The target is limonene-1,2-epoxide hydrolase.

Target sequence: MGIRQEAPVRELLRLFDEGDFVGNMDRLLAQFTEDATYQMSVPGREALRGRELIAKELARQAGDYSDCVCEILTVVSDDRHVVTERIDHVTMLHDGTRVSNPLLAIFEVNDDGRIVAWREYWDALSLSHRMGVDPGTMLGLMGLETA

Starting minibinder sequence: HSPFQRHLTRVVATFGLQQGERYGDKDPKKYIENPREFREKLGEILYDFMLDRKAARARLAAAGKPNSPELDAELKKVDDKAMKNMDELLAEFS

In silico complex, binder last:
Amino acid sequence: MGIRQEAPVRELLRLFDEGDFVGNMDRLLAQFTEDATYQMSVPGREALRGRELIAKELARQAGDYSDCVCEILTVVSDDRHVVTERIDHVTMLHDGTRVSNPLLAIFEVNDDGRIVAWREYWDALSLSHRMGVDPGTMLGLMGLETA
Amino acid sequence: HSPFQRHLTRVVATFGLQQGERYGDKDPKKYIENPREFREKLGEILYDFMLDRKAARARLAAAGKPNSPELDAELKKVDDKAMKNMDELLAEFS
């Protein structure tokens, strides 16, 4: 039903899987509309709007990890939305450890096949434990500690 | 892994080793200020790198030379500049 909408999402995830996504950031950004939104954690900071802010955040992430493998478990779609259930596996650059994060992401894709919105849902307590990061630090990264 | 990715990984790992040697463990209190500033500045280098590659691709495409040896040479110059900036950043924190 939404197979056409799934294509840009699968391409985005494939570009992360190439292992050198920082070198091909312009190809990643081309999957989005100019005013697309990205929210890396829900709940959390408000969604970043526009390719510039998305690019800055992805550049920041590229300094943290590499060798991303987006293991897709389930994909559900309709004429405008794509939901992916995944386990994302990454290598942390500072010490080489492999970290896995189960997550669910929803994307909105327009009629031109471009991503309009991307937000991700994952368990912060579980991830902070796997990373060896204090839960308060994780809340700060998600933009939640200040409230 | 590309030469750029290998260099980025080496810089981040070297910074981590320097912090471990300096403090002897992963205690956040001992390195929080320096790790954050390093990571913020590294993010700026990587963002500028992305912009420079995009500009190089646009220039060569406008000149009728997309996917050309001339583009490859320009992309290498962009990569080399970013790697030099990473080395300078690492030296700043050593």

Every structure and every verdict on binding here was computed rather than measured.

The first variant carried Phe49Val, in the binder's second helix, where the phenylalanine had rested against the target's Val22 and Gly23. Predicted affinity increased, and this became the current lead. Valine kept only the Val22 contact, and the binder shifted: its Lys54 gained a salt bridge to target Asp26, while its Arg57 lost one, its Arg53 lost a hydrogen bond to Gly23, and its His1 stopped packing against target Asp67. The smaller side chain may have let the helix settle better.

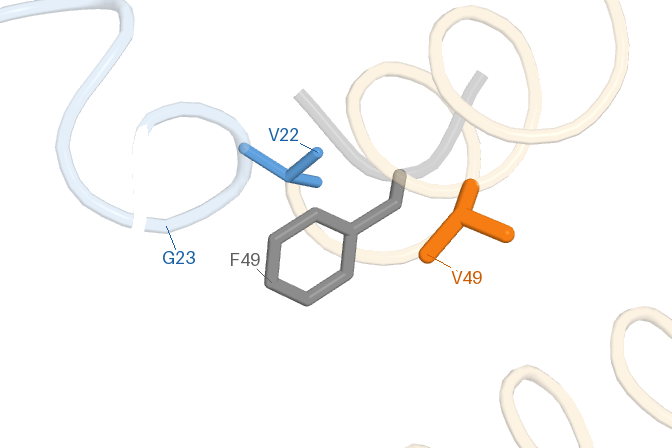
Phe49Val beside Val22 and Gly23, with the old side chain gray, the new one orange and target residues blue. Dashes in these pictures mark polar contacts in a single prediction; the text counts only contacts that most of the models share.

Met50Ile changed the neighboring binder residue, which lay against target Met25. Predicted affinity stayed about the same, so methionine remained. Isoleucine reached both Val22 and Met25 of the target in a shifted pose that also brought binder Leu46 onto Val22. One hydrophobic side chain apparently stood in for the other.

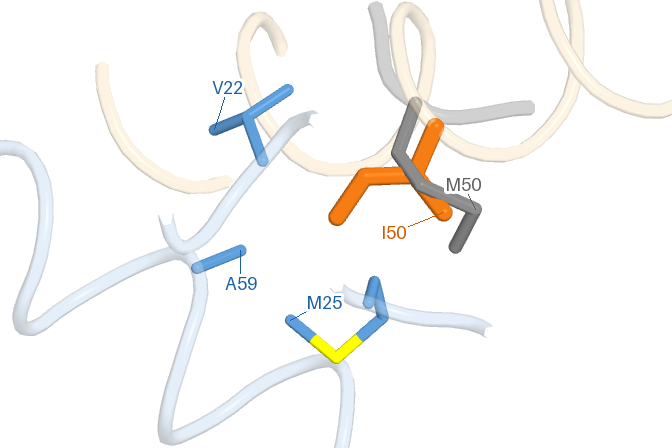
Met50Ile with the target's Val22, Met25 and Ala59.

Leu46Lys replaced a second-helix leucine that covered the target's Ala59 and Ala62. The mutation was predicted to weaken binding greatly and was dropped. The binder could no longer be placed reliably, probably because two alanines offer nothing to offset the cost of burying a charge.

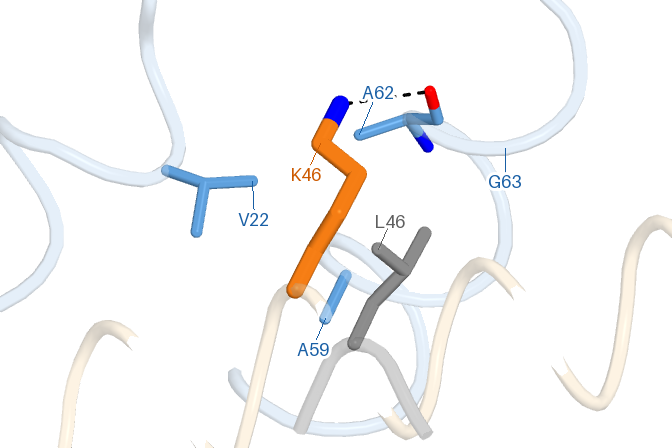
Leu46Lys with the target's Val22, Ala59, Ala62 and Gly63.

One turn earlier, Leu42His altered a leucine that only grazed target Gly63. Predicted affinity decreased sharply, and leucine stayed. No trustworthy pose emerged. So light a contact does not explain the loss, though the polar ring may have disturbed the binder's own packing.

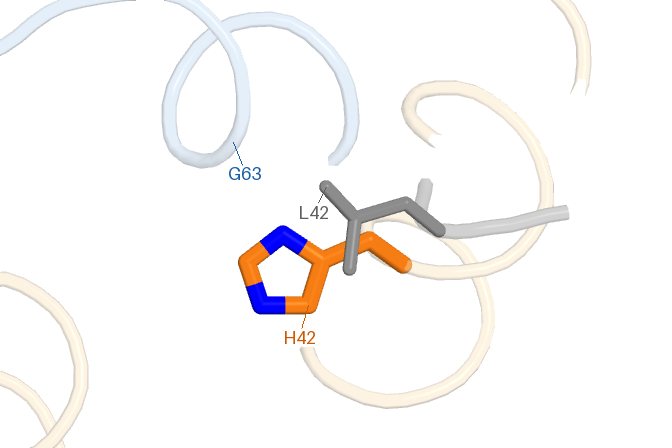
Leu42His beside the target's Gly63.

Arg36Glu reversed the charge of a second-helix residue that formed a salt bridge with target Glu145 but also sat near target Arg45. Affinity was expected to be much the same, and the current lead stood. Glutamate only brushed Arg45, so losing an attraction and relieving a repulsion may have canceled out.

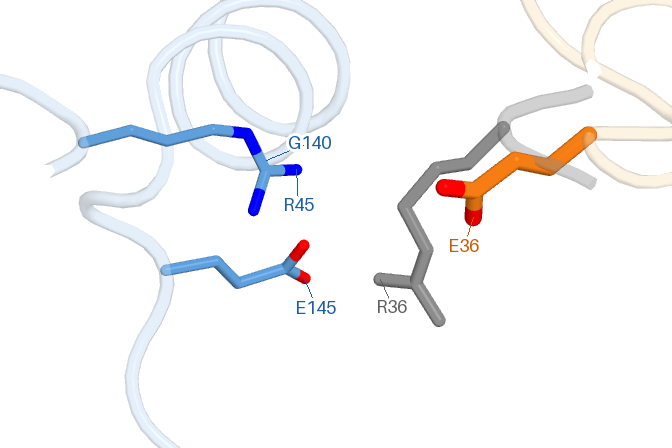
Arg36Glu with the target's Arg45, Gly140 and Glu145.

Met50Tyr returned to the binder methionine resting on target Met25. This mutation was expected to enhance affinity and joined the current lead. Tyrosine kept the Met25 contact, packed against target Asp26 and hydrogen-bonded to it. A ring tipped with a hydroxyl probably suits this boundary between nonpolar and charged surface, offering a bond that neither methionine nor isoleucine could donate.

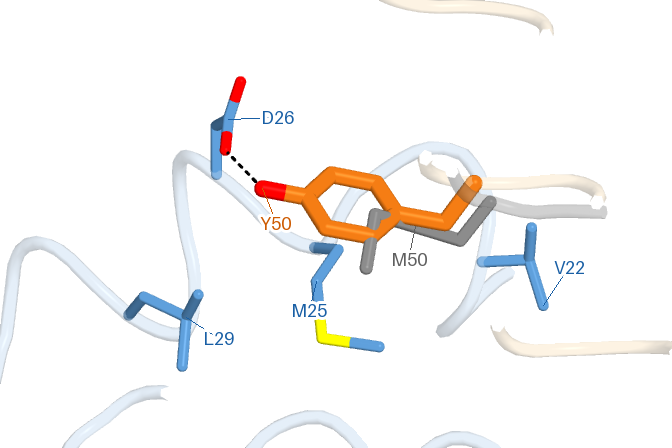
Met50Tyr with the target's Val22, Met25, Asp26 and Leu29.

Glu33Arg changed a second-helix glutamate that leaned on target Thr137. Predicted binding hardly moved, and the mutation was left behind. Arginine found no lasting partner on the target, suggesting that the original contact had contributed little.

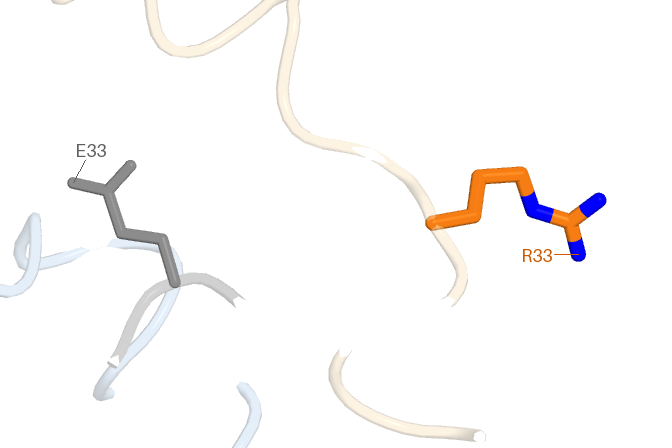
Glu33Arg, with the old binder laid onto the new pose and no target residue near enough to draw.

Further along that helix, Arg39Trp removed a positive charge lying close to the target's Arg60. With predicted affinity essentially unchanged, arginine was retained. Tryptophan only skimmed target Gly63 and Asp64, so any relief from repulsion may have been offset by leaving a large ring poorly buried.

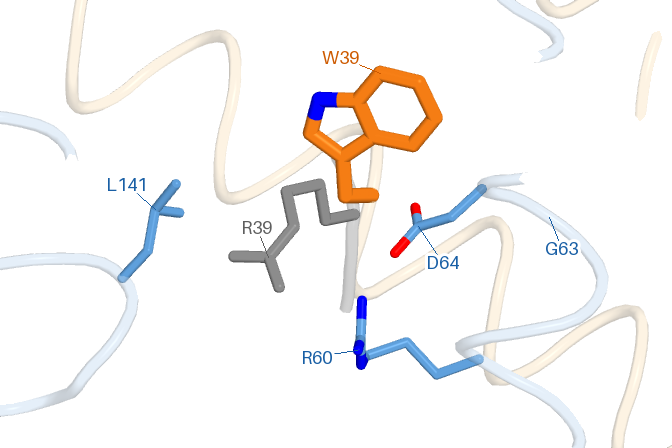
Arg39Trp with the target's Arg60, Gly63, Asp64 and Leu141.

The next variant combined Pro28Glu and Pro35Val in the second helix. Pro28 had lightly touched target His94 and Asp95, while Pro35 had no consistent contact. The pair was predicted to strengthen binding, and both entered the current lead. Glu28 packed against target Thr137 and hydrogen-bonded to its side chain and backbone, despite the like charge of target Asp134 nearby. Val35 met target Leu141, binder Ile32 gained contacts with target Gly140 and Leu141, and binder Arg36 bonded to the Gly140 backbone. Proline lacks the amide hydrogen that helices rely on, so replacing both may have let this stretch fit better, but neither mutation can be credited alone.

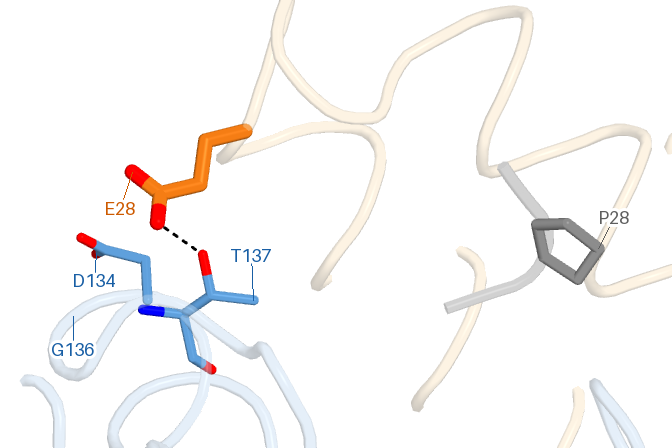
Pro28Glu with the target's Asp134, Gly136 and Thr137, the old binder laid onto the new pose.

Tyr47Asn and Arg53Pro came together, later in the same helix. Tyr47 had lain across target Ala55 and Lys56, and Arg53 had brushed target Asp20, Val22 and Gly23. The variant was expected to reduce affinity and was set aside. Asn47 held only Lys56, Pro53 made no stable contact, and the binder's Glu28, Leu42 and Lys54 lost packing on the target. The missing ring, a proline within the helix, or both could be responsible.

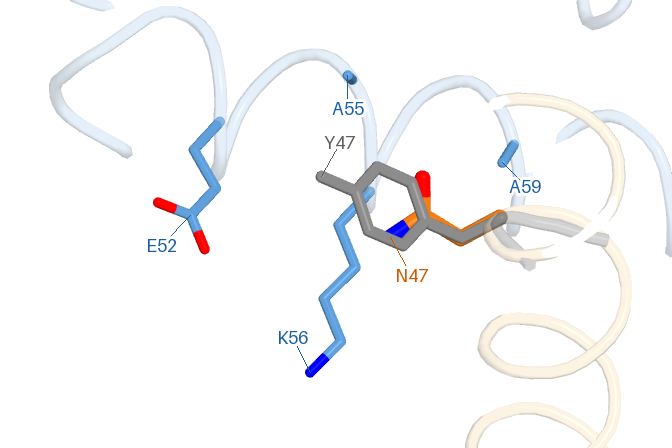
Tyr47Asn with the target's Glu52, Ala55, Lys56 and Ala59.

Glu28Ser shortened the binder residue that hydrogen-bonded to target Thr137 near Asp134. Predicted affinity held about level, and glutamate stayed. Serine scarcely reached Thr137, which suggests that those bonds were dispensable or had been balanced by repulsion from Asp134.

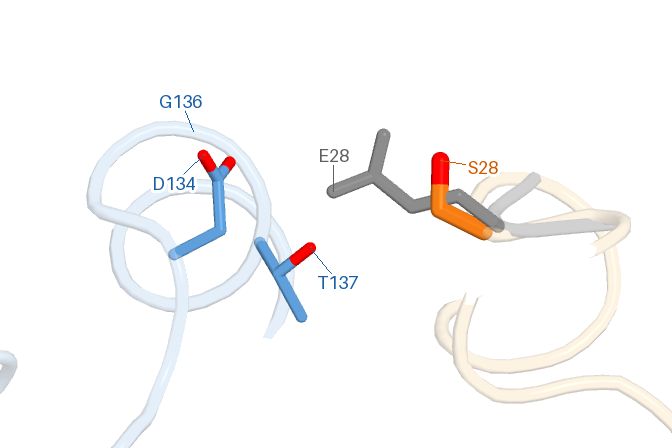
Glu28Ser with the target's Asp134, Gly136 and Thr137.

Val12Phe and Tyr47Trp enlarged a residue in each of the first two helices. Val12 had sat against target Leu93 and His94, and Tyr47 against target Ala55 and Lys56. A large decrease in predicted affinity followed, and neither was kept. Both held their partners, with Phe12 adding target Gly63 and Trp47 adding target Ala59. However, binder Leu8 lost its packing on Leu93, as did binder Glu28 and Tyr31 on target Thr137. One or both larger rings may have propped the binder away from the surface elsewhere.

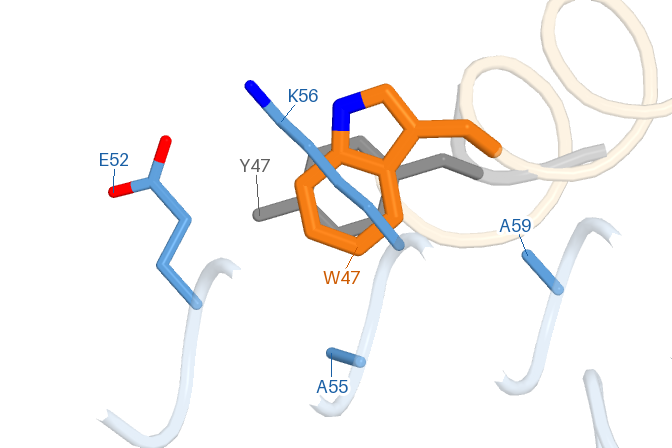
Tyr47Trp with the target's Glu52, Ala55, Lys56 and Ala59.

In the first helix, Ala13Thr replaced an alanine in faint contact with target Leu93 and His94. It was predicted to leave binding much as before and was not adopted. Threonine hydrogen-bonded to the Leu93 backbone, perhaps merely replacing a bond to water.

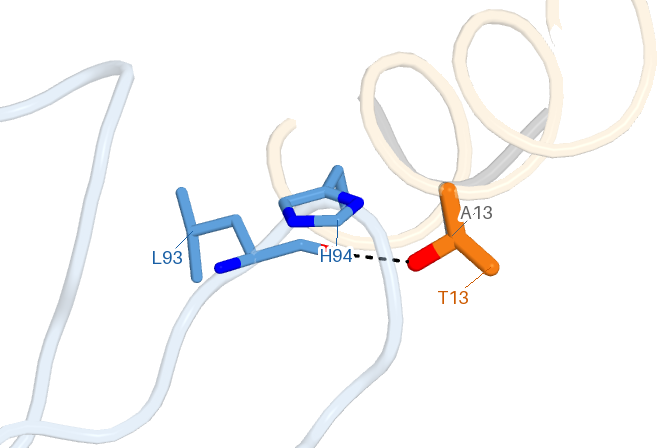
Ala13Thr with the target's Leu93 and His94.

Gly43Gln added a side chain where the second helix passed lightly over target Ala59 and Arg60. No real change in affinity was expected, so glycine remained. Glutamine packed against Arg60 and bonded to the backbone of target Lys56, while binder Arg36 came off target Leu141, possibly an even trade.

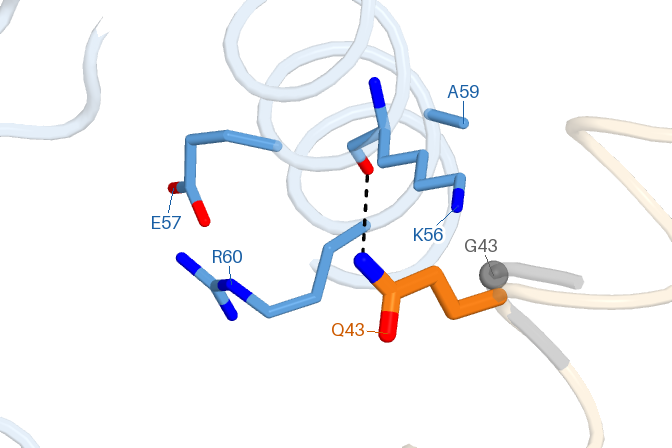
Gly43Gln with the target's Lys56, Glu57, Ala59 and Arg60.

Ile32Val trimmed a second-helix residue nestled against target Thr137, Gly140 and Leu141. Predicted affinity was similar, and the current lead kept isoleucine. Valine reached the same partners, so the extra carbon seemed unnecessary.

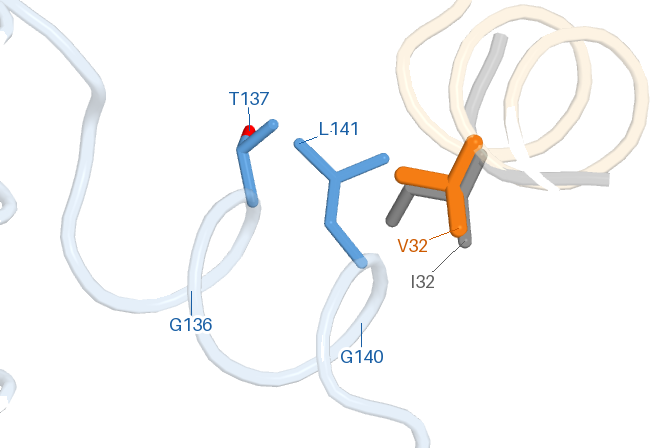
Ile32Val with the target's Gly136, Thr137, Gly140 and Leu141.

Gly16Ala, in the first helix, was paired with Arg53Asn, in the second. Gly16 had just reached target His94, and Arg53 had grazed target Asp20, Val22 and Gly23. Together they made little difference to predicted binding, and neither was carried forward. Ala16 settled against His94, Asn53 had no persistent partner, and the binder's Leu42 and Lys54 lost packing on target Gly63 and Asp26, respectively. Small gains and losses may have balanced.

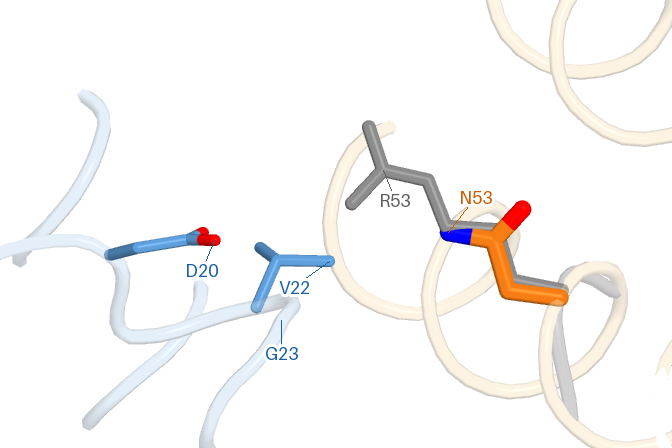
Arg53Asn with the target's Asp20, Val22 and Gly23.

The best design overall carried Pro28Glu, Pro35Val, Phe49Val and Met50Tyr. Its interface was modelled with confidence, and it was predicted to bind far more strongly than the starting design.

Final sequence: HSPFQRHLTRVVATFGLQQGERYGDKDEKKYIENVREFREKLGEILYDVYLDRKAARARLAAAGKPNSPELDAELKKVDDKAMKNMDELLAEFS

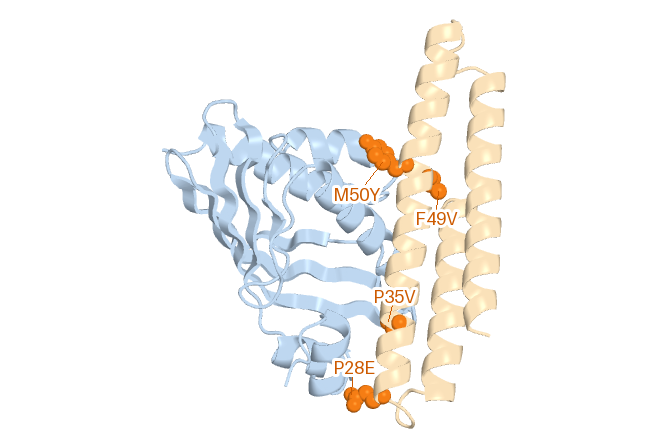
The final complex, with the target pale blue, the binder pale orange and side chains that differ from the start as orange spheres.

Against this target, the predictions favor a binder whose second helix presents a mostly hydrophobic face. That means Leu46 over target Ala59 and Ala62, Leu42 beside target Gly63, a compact valine at 49 on target Val22, and aliphatic residues at 32 and 35 against target Leu141. They favor tyrosine at 50, spanning target Met25 and Asp26, with binder Lys54 pairing with the same aspartate. They also favor keeping binder Tyr47 on target Ala55 and Lys56, and the first helix's Leu8, Thr9 and Val12 around target Leu93.

Binder positions 13, 33, 36, 39 and 43 tolerated the substitutions tried, and position 28 accepted serine as well as glutamate, so an added hydrogen bond was no guarantee of higher predicted affinity. The predictions argue against a charge at 46 or a polar ring at 42. Less certainly, because those mutations came in pairs, they also disfavor prolines in the second helix, a small polar residue at 47, and extra bulk at 12 and 47 together.